The target was the sulfur carrier protein ThiS from Prevotellaceae.

Target sequence: MAQIIVNDEKQEVTLPLTLAELIKINKVFQPEMVTIQVNEDFVEREDYEKIQLKEGDRVDFLYFMGGGAC

Starting minibinder sequence: SPEARREALKAKLQAQIRKQARFSVMMLKKMGRLPDPNSPGAMAKLKADLRRESKLFFEQAKIKHPGAGDPSLQEELFPFLLATMKRLIRNA

The two are predicted to dock like this:
Amino acid sequence: MAQIIVNDEKQEVTLPLTLAELIKINKVFQPEMVTIQVNEDFVEREDYEKIQLKEGDRVDFLYFMGGGAC
Amino acid sequence: SPEARREALKAKLQAQIRKQARFSVMMLKKMGRLPDPNSPGAMAKLKADLRRESKLFFEQAKIKHPGAGDPSLQEELFPFLLATMKRLIRNA
């Protein structure tokens, strides 16, 4: 088991793990309505399956867009 | 105690709300899309958008913290979210 930080809380995961798989594990409903950062870098939806998470990575799911998801 | 656990969870969610609200206002400002805090229509739209977005926030929080699904806690936290956003917009 590896440990990552999701929204400032520790989460145990099994590597290898993509960001797309993390979205599924965390049951993120309507992920197109969510902004995602990995280690403070914004990740485009096209890249979710390409991003490989590592031990100690920080992932932030950001929900409050004020109506401006784009 | 159950009361202490609820207050601890409330404080944790308030901290997460403050962080995400700061990010939201920063991004709206950078995009030139800050709503006018003196426009009742703009503030009503903000409230409606935040109400919809908060449901996703609470559904995610509920996965790690089942108590975040408590409707009474969510109704305590929504006014906090709205007030936090309005304050940050006014001061942006």
């Amino acid at each position: 088991m590896a440990q990552i930080i999701v929204n400032d809380e520790k989460q145990e995961v099994t590597l290898p793990l993509t960001l797309a798989e993390l979205i599924k594990i965390n049951k993120v409903f309507q992920p197109e309505m969510v902004t995602i950062q990995v280690n403070e870098d914004f990740v485009e939806r096209e890249d979710y399956e390409k991003i490989q998470l590592k031990e100690g990575d920080r992932v932030d799911f950001l929900y409050f867009m004020g109506g401006g998801a784009c | 105690s159950p009361e202490a656990r609820r207050e601890a969870l409330k404080a944790k969610l308030q901290a997460q709300i403050r962080k995400q609200a700061r990010f939201s206002v920063m991004m709206l400002k950078k995009m030139g899309r800050l709503p006018d805090p003196n426009s009742p229509g703009a503030m009503a739209k903000l409230k409606a958008d935040l109400r919809r977005e908060s449901k996703l926030f609470f559904e995610q929080a509920k996965i790690k913290h089942p108590g975040a699904g408590d409707p009474s806690l969510q109704e305590e936290l929504f006014p906090f979210l709205l007030a936090t956003m309005k304050r940050l917009i006014r001061n942006a």

No experimental data stand behind these structures or binding outcomes; all are predictions.

## Round 1: K19E

Binder K19, in helix 1, formed salt bridges with target D8 and D60. Introducing K19E gave no shift in predicted binding against the starting design, which remained the baseline. The glutamate paired with target R58 instead. Because this patch offered both charges, one ionic pairing probably substituted for another.

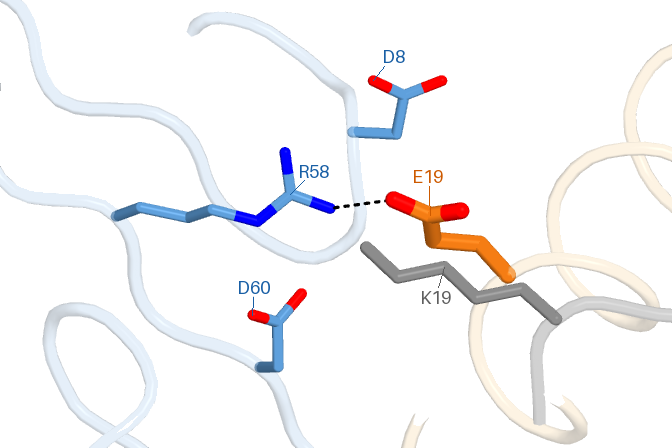
K19E near target D8, R58 and D60, with the old side chain in gray, the new one in orange and target residues in blue. Throughout, dashed lines are the polar contacts of just the one model drawn; a bond that most other predictions lack is treated as absent in the text.

## Round 2: E53Q

Binder E53, in helix 2, lay against target F64 and M65 and hydrogen-bonded to the backbone of M65, G66 and G67 in the C-terminal tail. When the binder took on E53Q, modelled binding was essentially unchanged, and the mutation was left behind. Glutamine rested against target Y63 and F64 without those hydrogen bonds, suggesting that they were dispensable in this baseline.

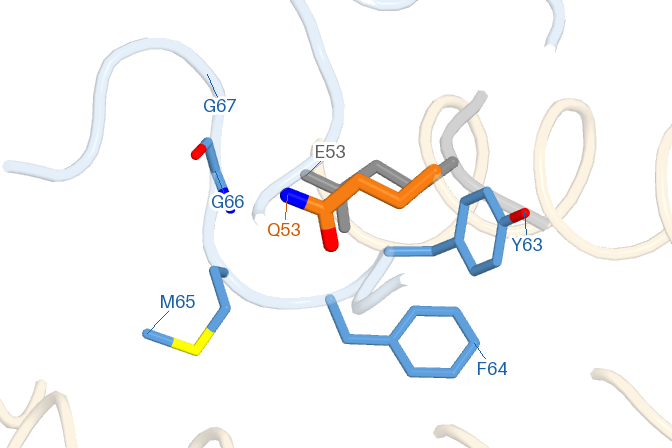
E53Q with target Y63, F64, M65, G66 and G67.

## Round 3: M31S

Binder M31, in helix 1, only grazed target G68 and C70. For M31S, the predicted outcome was no change in affinity, so the baseline stood. Serine made no lasting contact with the target, and the methionine had probably contributed too little to be missed.

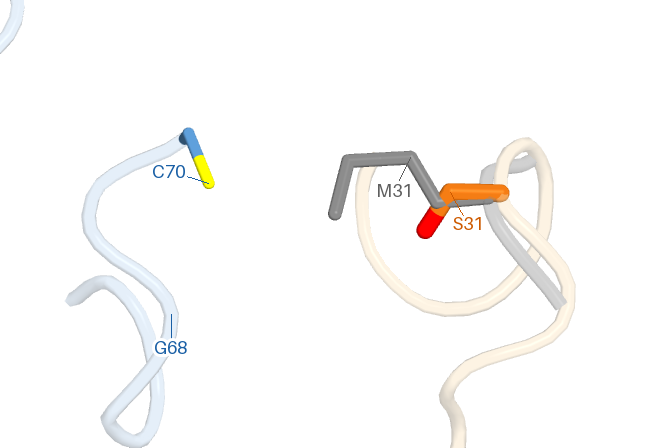
M31S with target G68 and C70.

## Round 4: S24N

Binder S24, in helix 1, hydrogen-bonded to the backbone of target F64. Once introduced, S24N had no real effect on computed binding and was not kept. Asparagine preserved the bond and also touched target F64 and M65. A modestly larger, neutral polar side chain apparently did the same job.

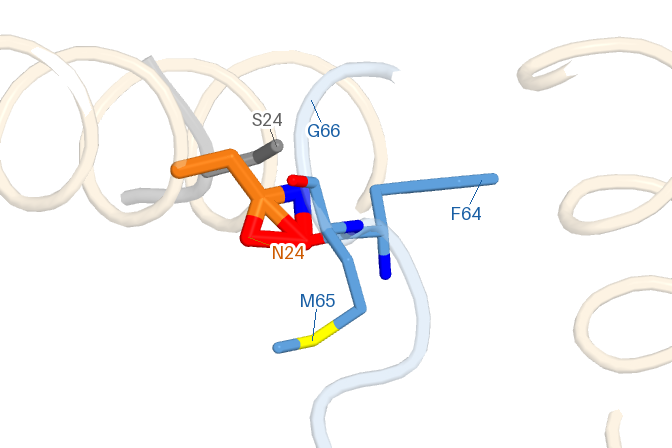
S24N with target F64, M65 and G66.

## Round 5: R33I

Binder R33, in the loop after helix 1, brushed target G68. Introducing R33I left predicted binding where it was, and the baseline was retained. Isoleucine found no steady partner on the target, consistent with a peripheral position.

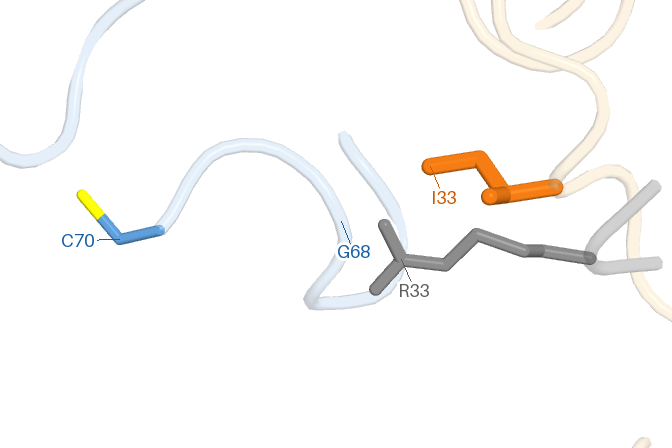
R33I with target G68 and C70.

## Round 6: Q20E

Binder Q20, in helix 1, hydrogen-bonded to the backbone of target F61 and Y63 and lay against L62 and F64. With Q20E in place, the result was no change in modelled binding, and the baseline stayed. Glutamate kept the nonpolar contacts and bonded to the backbone of target Y63 and F64. Its similar shape may have allowed an equivalent fit, although a carboxylate can only accept hydrogen bonds.

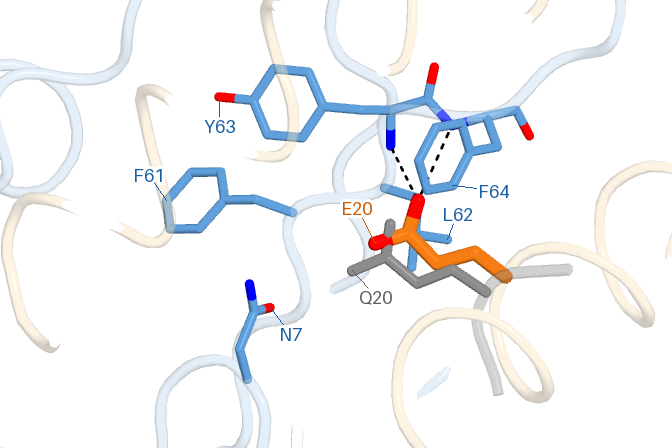
Q20E with target N7 and F61 through F64.

## Round 7: Q20F

Q20F put an aromatic ring in place of the same binder glutamine, which had bridged the backbone of target F61 and Y63. The predicted outcome was about the same affinity, and the mutation was not adopted. The binder shifted, the ring settled against target Y63, F64 and M65, and binder S24 lost its backbone bond to F64. Hydrophobic contact may have offset the missing polar interactions.

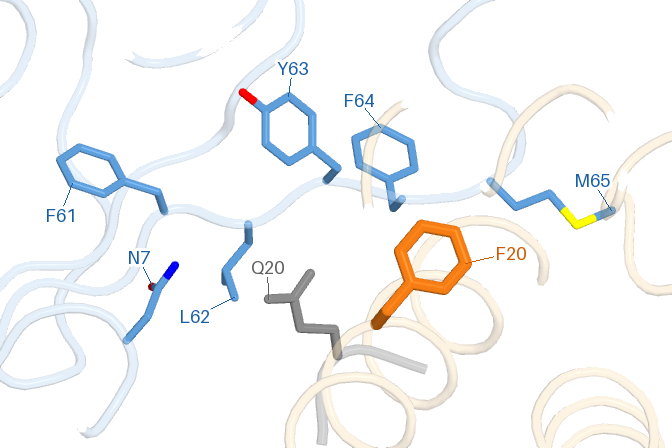
Q20F with target N7 and F61 through M65.

## Round 8: K64R

Binder K64, at the end of helix 2, made only glancing contact with target E9, K10 and Q11. When introduced, K64R had no appreciable effect on computed binding, so the baseline held. Arginine formed a salt bridge with target E9 and a hydrogen bond with Q11. Such bonds at the rim compete with water, which may be why they added little.

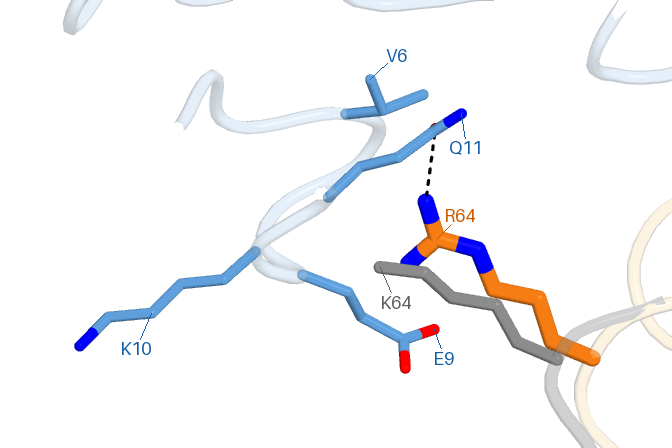
K64R with target V6, E9, K10 and Q11.

## Round 9: Q20N

Q20N shortened the binder side chain that bonded to the backbone of target F61 and Y63 and touched L62 and F64. Introducing it gave a large improvement in predicted binding, and this design became the baseline.

Asparagine kept the same partners. Nearby, binder S24 gained contact with target F64, M27 with Q37 and L28 with M65, while the binder's K19 lost its salt bridge to target D60 and its F23 lost touch with F42. The shorter amide may have let helix 1 sit more snugly against the tail, though the contacts alone did not explain so large a gain.

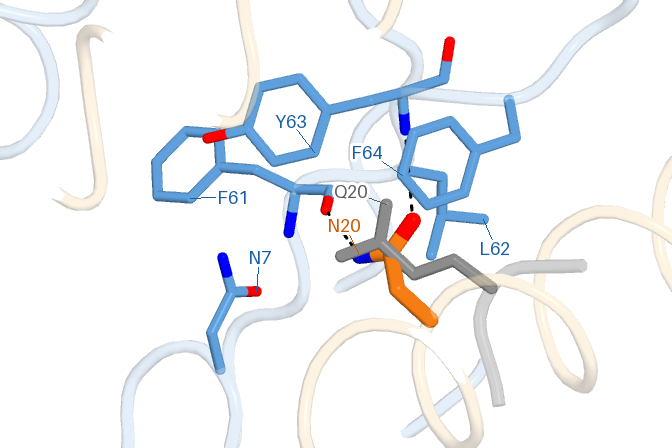
Q20N with target N7 and F61 through F64.

## Round 10: D49Y

Binder D49, in helix 2, lay against target G66 and G67. When the binder took on D49Y, the result was a large loss of modelled binding, and the mutation was discarded. Tyrosine hydrogen-bonded to the backbone of target M65 but gave up the glycine contacts, and binder N20 lost its bond to target F61. The ring was probably too bulky for a site where the tail ran close to the helix.

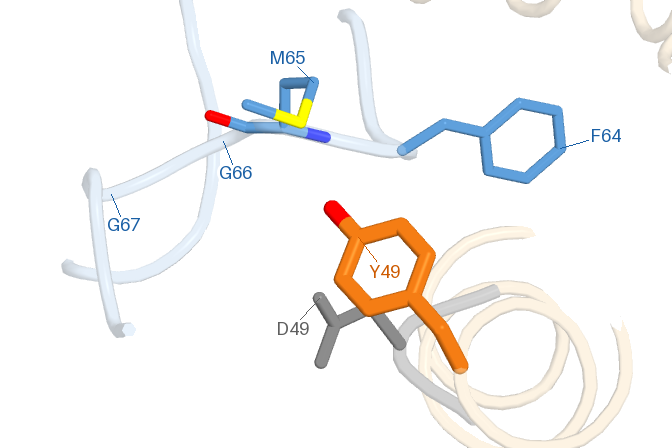
D49Y with target F64, M65, G66 and G67.

## Round 11: M27K

Binder M27, in helix 1, rested against target Q37, F42 and M65. For M27K, the predicted outcome was a loss of affinity, so methionine stayed. Lysine still reached target F42 and M65 and exchanged Q37 for T35, but it formed no salt bridge. An unpaired charge was probably costly beside these nonpolar side chains.

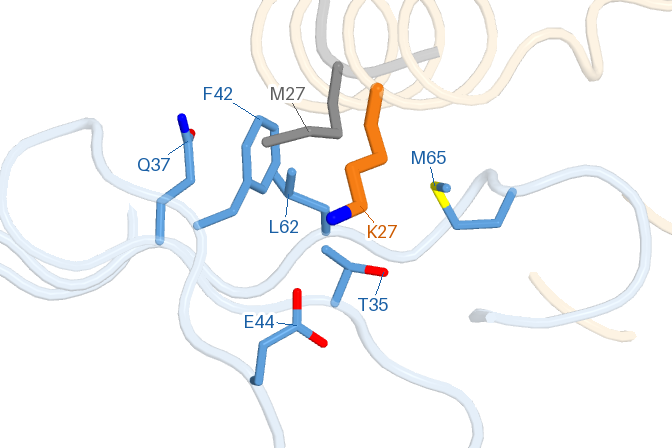
M27K with target T35, Q37, F42, E44, L62 and M65.

## Round 12: S24L

Binder S24 now both touched target F64 and hydrogen-bonded to its backbone. Once introduced, S24L impaired computed binding and was dropped. Leucine contacted target F64, M65 and G66 but could not make the hydrogen bond, and binder N20 lost its bond to target F61. Since asparagine had been tolerated earlier, the site seemed to value a polar partner for the backbone over extra hydrophobic surface.

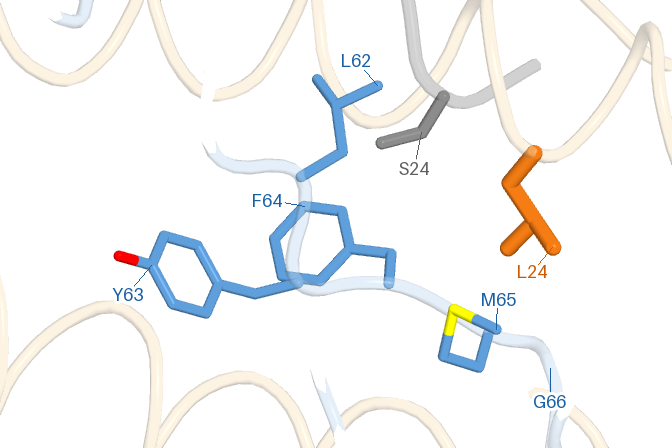
S24L with target L62 through G66.

## Round 13: E53K

In this baseline, binder E53 lay along target Y63 through G66 and bonded to the backbone of M65, G66 and G67. Introducing E53K brought a decline in predicted binding, and glutamate was retained. Lysine left the tail and bonded to the backbone of target M33. Glutamine had shed the same hydrogen bonds without penalty in the starting design, so the cost may have come from the positive charge or from abandoning the tail altogether.

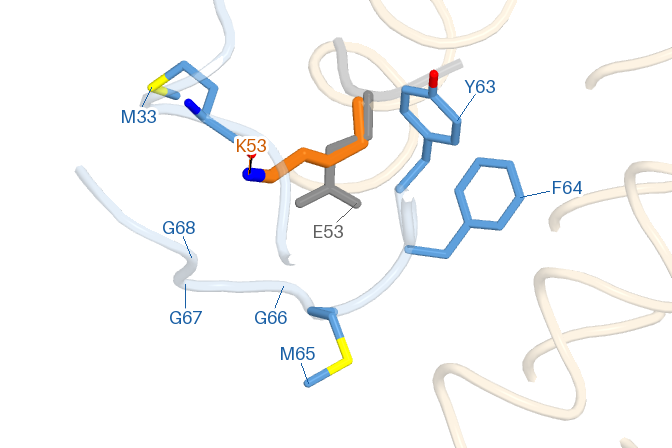
E53K with target M33 and Y63 through G68.

## Round 14: R33Y

Binder R33 by now hydrogen-bonded from its loop to the backbone of target G68. With R33Y in place, the result was an improvement in modelled binding, and the baseline became Q20N/R33Y.

Tyrosine had no stable contact with the target, but the binder changed position. Its K19 regained the salt bridge to target D60 and its K12 formed one with E9, while its N20 lost the bond to F61 and the contact with F64. The benefit was presumably indirect. Isoleucine had made no difference in the starting design, so removing arginine was not a sufficient explanation.

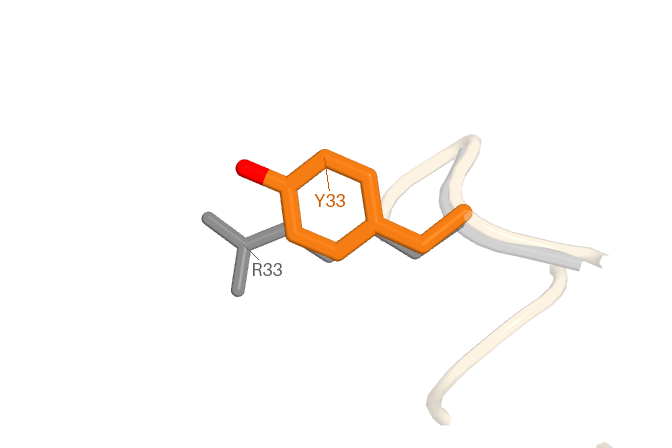
R33Y, with the old binder laid onto the new pose and no target residue close enough to be drawn.

## Round 15: D49N

After that shift, binder D49 sat against target G68. For D49N, the predicted outcome was a gain of affinity, and the mutation joined Q20N and R33Y in the baseline. Asparagine touched both target G66 and G68. Unlike the tyrosine tried earlier, it kept aspartate's compact size, and a neutral amide was probably easier than a carboxylate to hold against the glycine-rich tail.

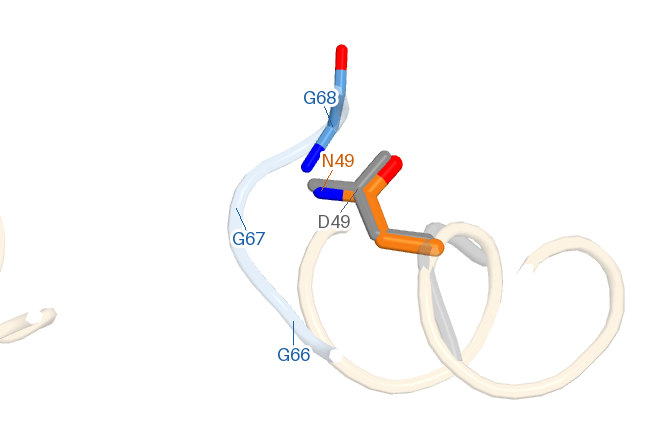
D49N with target G66, G67 and G68.

## Round 16: Y33K

Binder Y33 had no persistent partner on the target. When introduced, Y33K had no effect to speak of on computed binding, and tyrosine stayed. Lysine made no steady contact either. The earlier gain therefore seemed to require neither an aromatic ring nor the removal of positive charge, and the contacts left it unexplained.

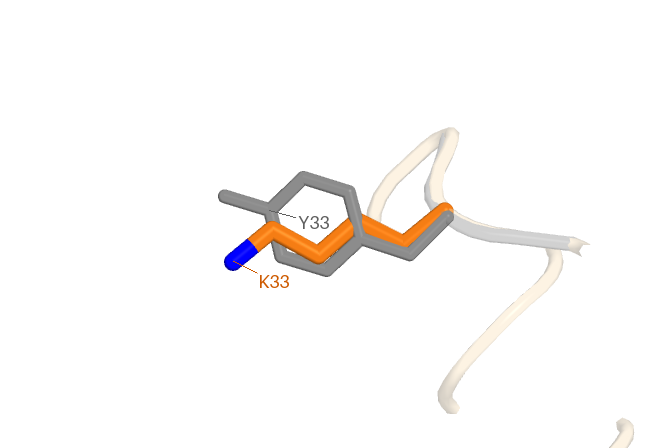
Y33K, with no target residue close enough to be drawn.

## Round 17: N20A

Binder N20 lay against target L62 and hydrogen-bonded to the backbone of Y63. Introducing N20A caused a steep decline in predicted binding, so asparagine was kept. Alanine scarcely reached target L62 and M65, and binder S24 also lost its bond to the Y63 backbone. The other residues tried here had all offered hydrogen bonds or substantial contact, whereas a methyl group probably supplied too little of either.

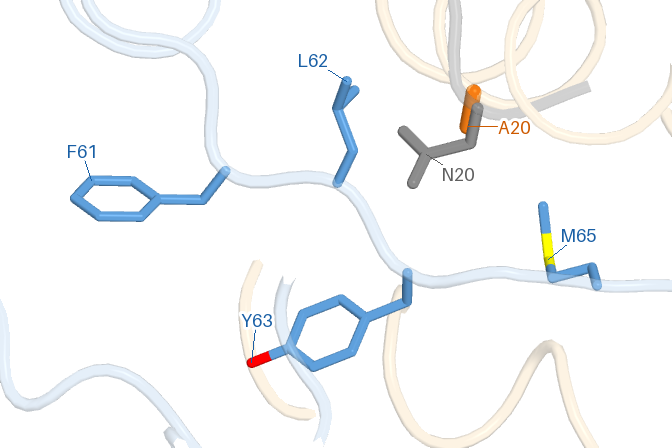
N20A with target F61, L62, Y63 and M65.

## Round 18: S24D

Binder S24 at this stage bonded to the backbone of target Y63 and M65 and touched F64 and M65. When the binder took on S24D, the result was a large loss of modelled binding, and the mutation was rejected.

Aspartate touched target Y63 and F64 but made no backbone bonds. The binder moved, and both its N49 and its E53 lost their hold on target G66. Similarly sized asparagine had been tolerated in the starting design, so the likely problem was a partly buried charge that could not donate a hydrogen bond.

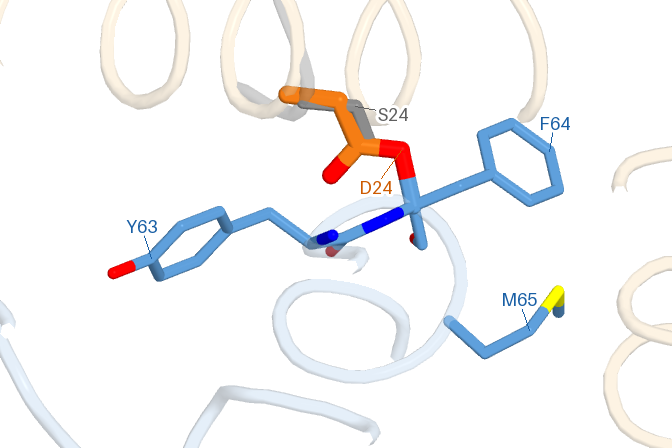
S24D with target Y63, F64 and M65, with the old binder laid onto the new pose.

## Round 19: A15K

Binder A15, in helix 1, made no regular contact with the target. For A15K, the predicted outcome was no change in affinity, and the baseline stood. Lysine reached target D8 without forming a salt bridge, and this peripheral contact was probably too slight to matter.

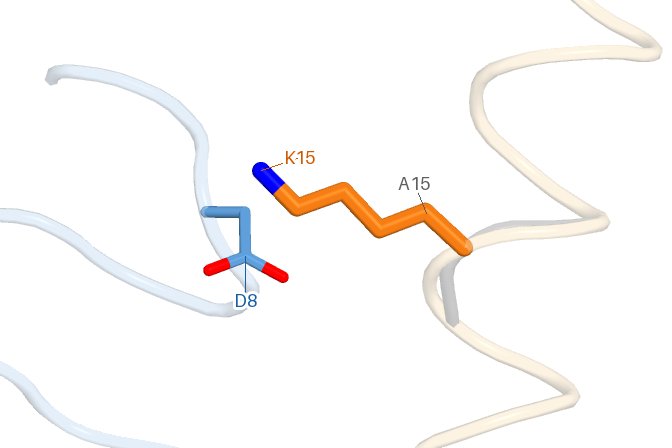
A15K with target D8.

## The resulting design

The best design overall was Q20N/R33Y/D49N. It was predicted to bind far better than the starting design, and its interface was modelled with confidence.

Final sequence: SPEARREALKAKLQAQIRKNARFSVMMLKKMGYLPDPNSPGAMAKLKANLRRESKLFFEQAKIKHPGAGDPSLQEELFPFLLATMKRLIRNA

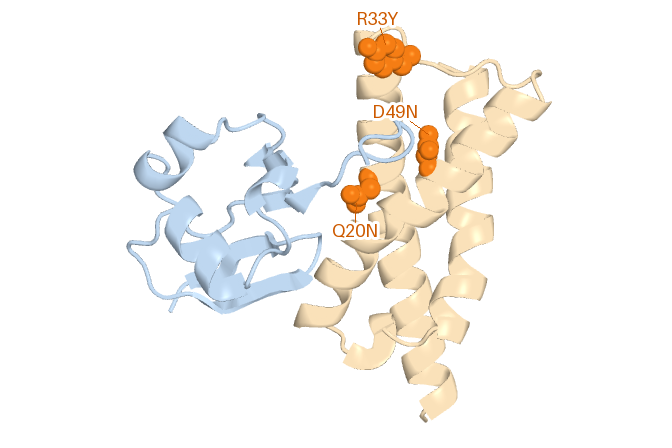
The whole final complex, with the target in pale blue, the binder in pale orange and the side chains that differ from the start as orange spheres.

## What the predictions favored

The predictions favored a binder that held target L62 through A69 between helices 1 and 2, bonding to its backbone and covering its nonpolar side chains. In the final model, binder F23, M27, L28 and M31 surrounded target F64, while binder L50 and L81 met M65. Binder L56 and Q60 contacted target F29 and Y63, and E53 bonded to the backbone from G66 to A69. Of these binder positions, only 27, 31 and 53 were varied, and 31 only while it was still peripheral.

The clearest predicted preferences were for compact, neutral polar side chains facing the target backbone. Asparagine was favored at binder positions 20 and 49, and serine at 24, where asparagine was also tolerated early on. Position 27 preferred methionine to lysine, and position 53 suited glutamate or, in the starting design, glutamine. Tyrosine and lysine served about equally at position 33, apparently indirectly.

The predictions argued against alanine at binder position 20, leucine or aspartate at 24, lysine at 27 or 53, and a bulky ring at 49. Changing the charged contacts from positions 15, 19 and 64 to the patch around target D8, E9 and D60 brought no predicted gain, so the fit along the tail appeared to matter more.